Engineer: The target is a bacterial LuxR family transcriptional regulator, possibly just one domain of it: MSSNDSPPQQGGRSRRSELKQAYKEKPPPMGVFAVRNLASGKVLVGSSLNLPGALNRIRFELTTGIHRLYPALQEDWARHGADHFSFETLDVLAPPEEPGVDPKEELRVLEALWLERLRPYGEAGYNAAPPG

The starting binder is a nanobody: QVQLQESGGGLVQAGGSLRLSCAASGYSVSSSATAWYRQAPGKEREFVAAILYSGSTFYADSVKGRFTISRDNAKNTVYLQMNSLKPEDTAVYYCAAAVPGSTPAKFYWGQGTQVTVSS

Where do they meet?

Analyst: Mainly along a helical stretch of the target from E105 to R117, where hydrophobic V109, L110 and L113 lie among charged residues, and at a strand around D91. Numbering is sequential along each chain, without an antibody scheme. Every structure here, like every gain, loss or unchanged result, is a computed estimate rather than a measurement. Each mutant is built on and compared with the baseline, the best design so far.

Engineer: What does L52F do in the binder's CDR2?

Analyst: Predicted affinity falls sharply. L52 rests against target E106, while the mutant cannot be placed reliably. The ring may be too bulky for this spot.

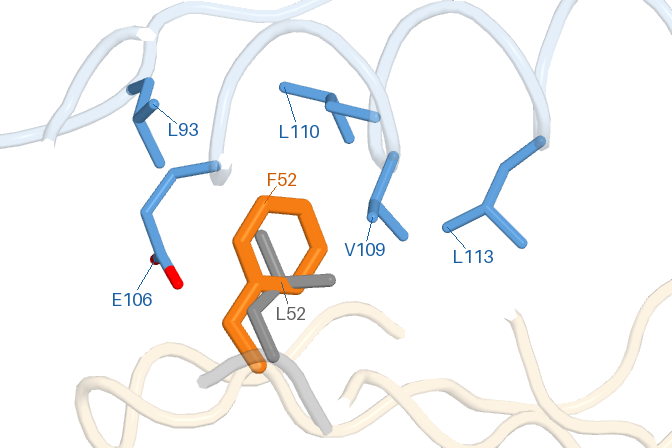
L52F overlaid on the earlier pose near target E106, V109 and L110, with the old side chain gray, the new one orange and target residues blue. These views use one predicted model apiece and draw its polar contacts as dashes; the discussion ignores those that don't recur across predictions.

Engineer: And L52Y/P104L, in CDR2 and CDR3?

Analyst: It is predicted to bind worse. In the baseline, L52 meets target E106 and P104 meets target P130. The mutant has no dependable pose, and neither swap can be blamed alone.

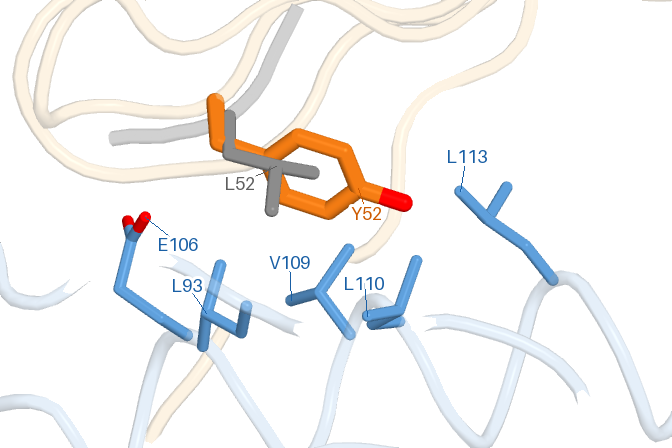
L52Y overlaid on the earlier pose near target E106, V109 and L113.

Engineer: What about Y53V/P100V, in the same loops?

Analyst: Predicted affinity rises, and this becomes the baseline. V53 gives up tyrosine's packing against target E105, E106 and V109 but keeps the backbone hydrogen bond to E106. V100 now covers E105 and V109, where proline made no lasting contact. That may compensate for the lost ring, though the swaps share the credit. Binder R45 also comes near the like-charged target R119.

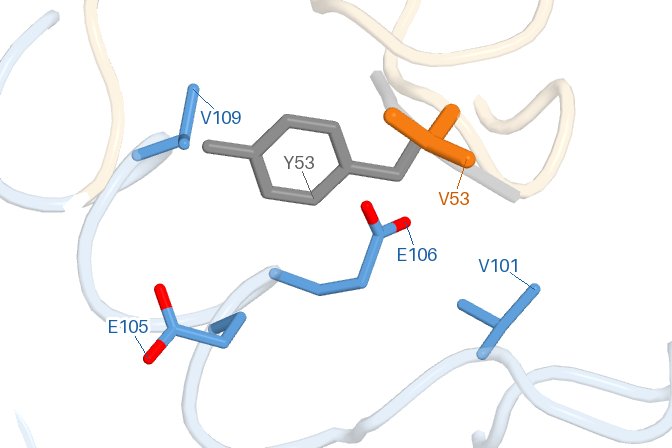
Y53V with target V101, E105, E106 and V109.

Engineer: How does L52Y/T103Y fare, again spanning CDR2 and CDR3?

Analyst: It is predicted to bind far worse. The binder sits differently: position 52 moves from target E106 to A112, and position 103 goes from grazing R108 to lying against V92. A poor fit for a ring at 52 would agree with the earlier mutants, but T103Y may contribute.

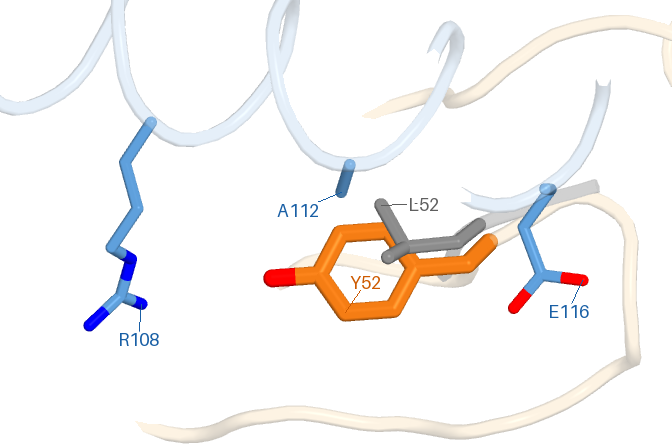
L52Y with target R108, A112 and E116, the old binder overlaid on the new pose.

Engineer: And A50L/S54N, both in CDR2?

Analyst: The pair is predicted to be tolerated, and the baseline stays. A50 only brushes target L113, whereas L50 leans on V109. S54 touches target P96 and hydrogen-bonds to E106 through backbone and side chain, whereas N54 bonds to E116. Because the pose changes, this says little about how either swap suits the original arrangement.

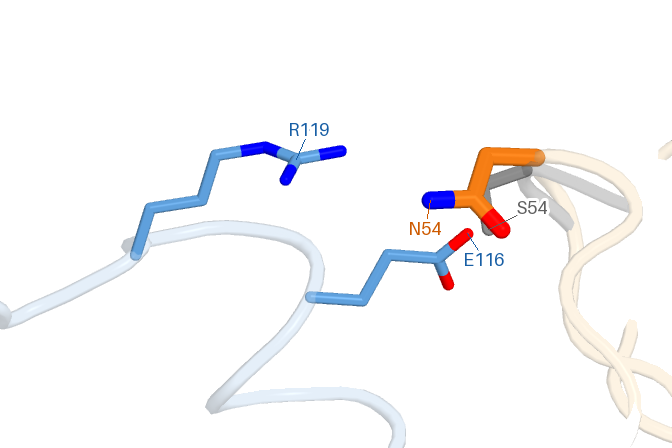
S54N with target E116 and R119, the old binder overlaid on the new pose.

Engineer: What happens with V100S in CDR3?

Analyst: Predicted affinity is about the same, so V100 stays. Serine keeps the contact with target E105 and loses the one with V109, suggesting that hydrophobic packing from this position is not essential.

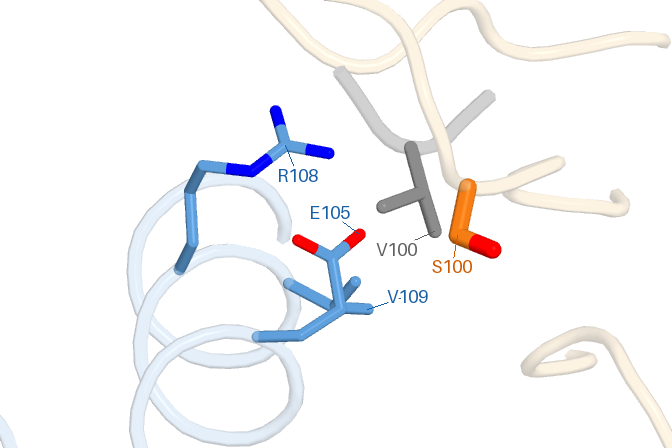
V100S with target E105, R108 and V109.

Engineer: And S102P, further along that loop?

Analyst: It is predicted to be advantageous and joins the baseline. Serine skims target R108, and proline has no stable contact. Elsewhere, binder V100 gains packing against R108 while binder P104 leaves target P130. Proline restricts the backbone, so it may favor a useful loop shape.

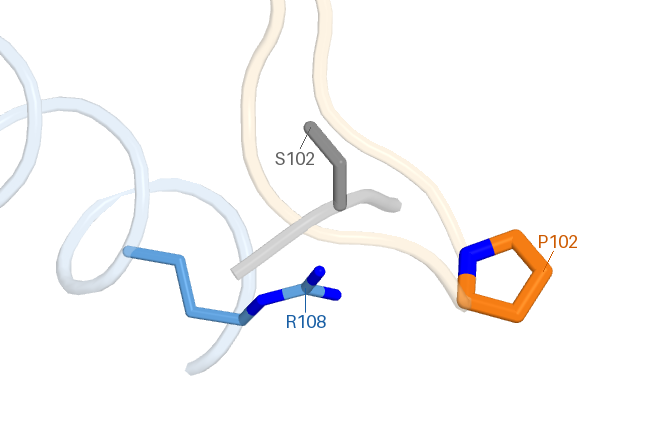
S102P with target R108, the old binder overlaid on the new pose.

Engineer: What does V53T do in CDR2?

Analyst: Predicted affinity falls. Threonine, similar in shape to valine, keeps the backbone hydrogen bond to target E106 and adds one from its hydroxyl, while binder P104 regains target P130. These contacts do not explain the loss. Possibly the new bond fails to repay the cost of stripping water from the hydroxyl.

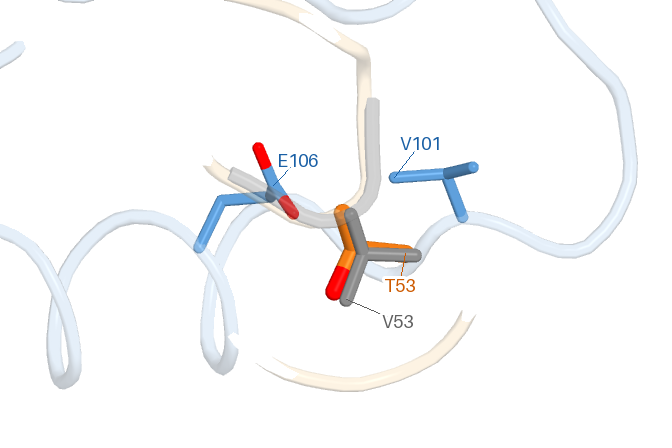
V53T with target V101 and E106.

Engineer: How about P102D in CDR3?

Analyst: This mutant is predicted to bind worse. Neither residue holds a target contact, although binder V100 picks up target E105. With proline ahead of both serine and aspartate, loop shape is a plausible reason.

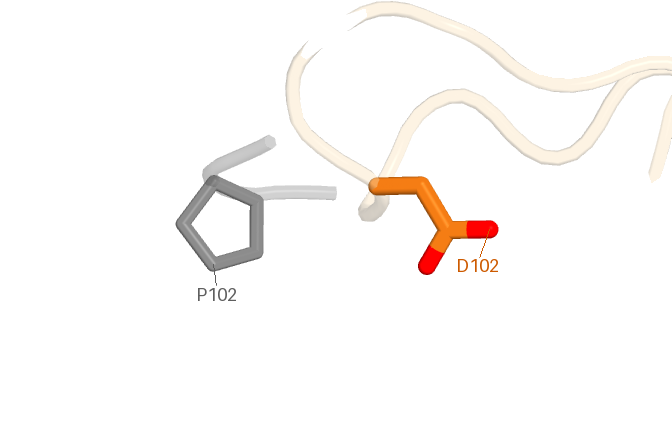
P102D, the old binder overlaid on the new pose, with no target residue close enough to draw.

Engineer: And L52Y/F58N in CDR2?

Analyst: It is predicted to be severely damaging. In the baseline, L52 lies against target E106 and V109, and F58 against D91 and L110. The mutant's placement is uncertain. Crowding at 52 and loss of the aromatic surface at 58 could both matter.

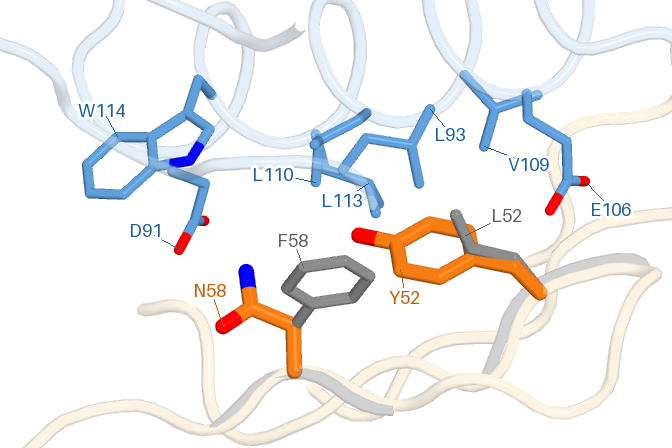
L52Y/F58N overlaid on the earlier pose near target D91, E106, V109 and L110.

Engineer: What about A98I, near the start of CDR3?

Analyst: It is predicted to bind better and is carried forward. Alanine hardly reaches target V109 and L113, while isoleucine packs against both, probably filling space over the helix's hydrophobic face. Binder V100 also gains target E105, and framework W109 loses target E116.

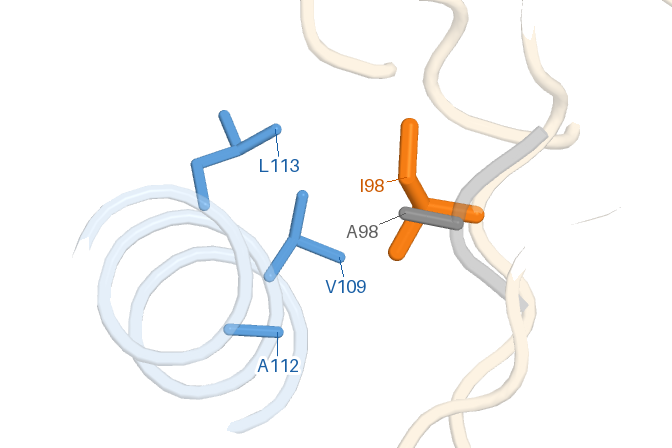
A98I with target V109, A112 and L113.

Engineer: How does F58Y fare in CDR2?

Analyst: Predicted affinity holds level, and F58 stays. Both rings contact target D91 and L110. Tyrosine adds a hydrogen bond to the backbone of V92 but drops the contact with L93, perhaps an even trade.

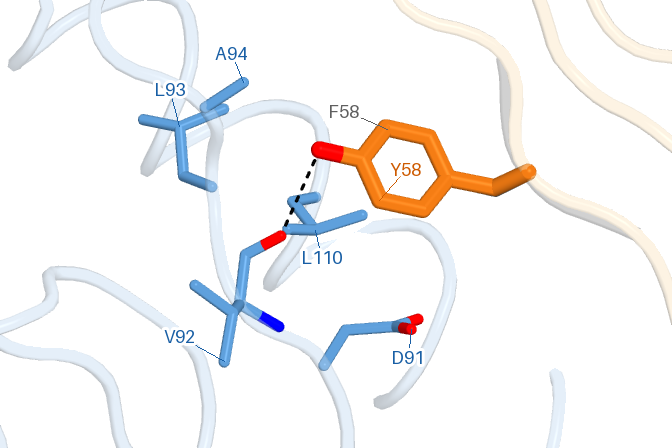
F58Y with target D91, V92, L93 and L110.

Engineer: And A33V/S54D, in CDR1 and CDR2?

Analyst: The pair is predicted to be damaging. The pose shifts, taking position 33 from target V109 to L113. Position 54 loses its hydrogen bonds to target E106, instead forming a backbone bond to the like-charged E116 and a salt bridge with R119. Repulsion between aspartate and E106 might drive the move, but the larger valine could too.

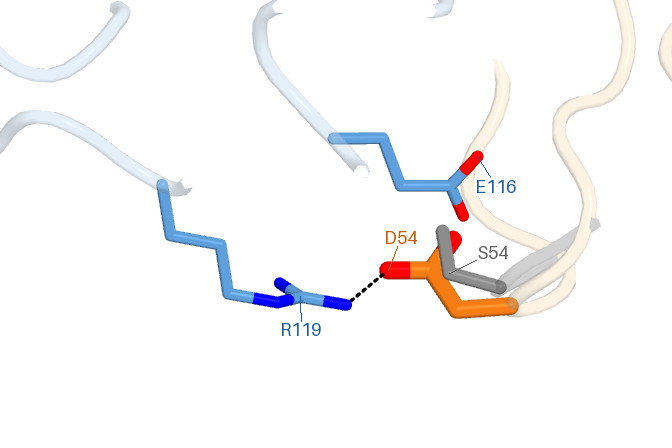
S54D with target E116 and R119, the old binder overlaid on the new pose.

Engineer: What does S32Y do in CDR1?

Analyst: It is predicted to be neutral and is not kept. Neither serine nor tyrosine engages the target consistently, so the ring apparently adds nothing to the interface.

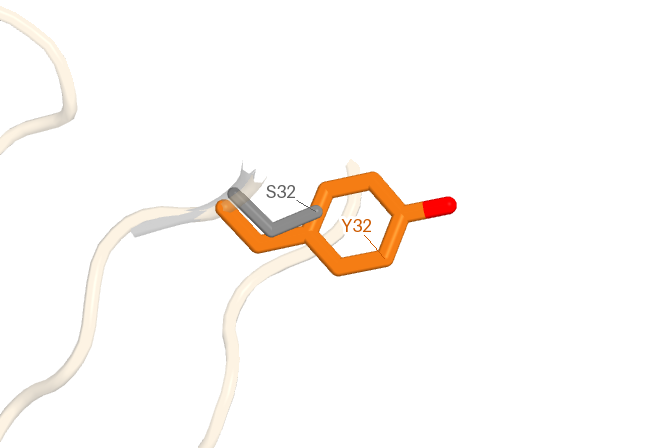
S32Y, with no target residue close enough to draw.

Engineer: And T103G in CDR3?

Analyst: Predicted affinity hardly moves, so T103 stays. Threonine only grazes target R108, while G103 and nearby binder G101 both form backbone hydrogen bonds to it. Glycine's added flexibility may offset that gain.

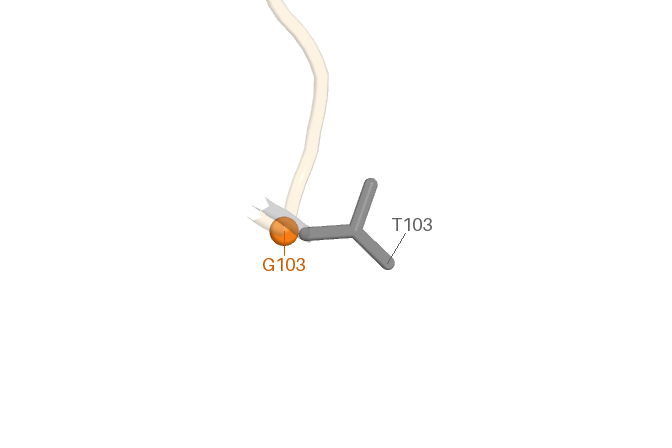
T103G, with no target residue close enough to draw.

Engineer: What about F107Y, also in CDR3?

Analyst: The swap is predicted to be tolerated, leaving the baseline unchanged. F107 lies across target A112, L113 and E116. Tyrosine keeps E116 and hydrogen-bonds to the backbone of A112 but loses L113, while binder G101 gains a backbone bond to target R108. Polar contacts seem to replace packing without net benefit.

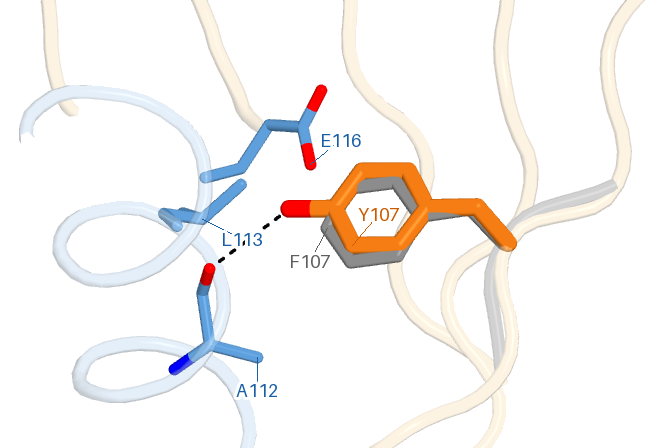
F107Y with target A112, L113 and E116.

Engineer: Which design comes out best overall?

Analyst: The one carrying Y53V/A98I/P100V/S102P. It is predicted to bind far better than the start, and its interface is modelled with confidence. Its sequence is: QVQLQESGGGLVQAGGSLRLSCAASGYSVSSSATAWYRQAPGKEREFVAAILVSGSTFYADSVKGRFTISRDNAKNTVYLQMNSLKPEDTAVYYCAAIVVGPTPAKFYWGQGTQVTVSS

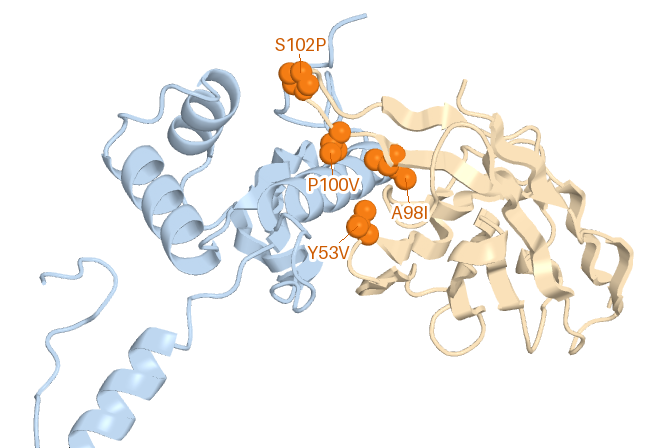
The final complex, with the target pale blue, the binder pale orange and side chains that differ from the start as orange spheres.

Engineer: So what does this target want from a binder?

Analyst: The predictions favor hydrophobic cover for its helix. Binder A33, L52, I98 and V100 gather around target V109, with isoleucine preferred to alanine at 98, though 100 also accepts serine. Aromatic rings at binder 58 and 107 cover target L110 and the neighboring strand, and the region from A112 to E116, respectively; phenylalanine or tyrosine serves at either. Framework Y37 and F47 meet target E116 and R117.

They also favor holding target E106 through the backbone of binder V53 and the backbone and hydroxyl of S54, with proline at 102, probably for loop shape. They argue against aromatic rings at 52, threonine at 53 and aspartate at 102, and less certainly against A33V, S54D and F58N, which appear only in paired swaps. An extra hydrogen bond alone is no assurance of higher predicted affinity.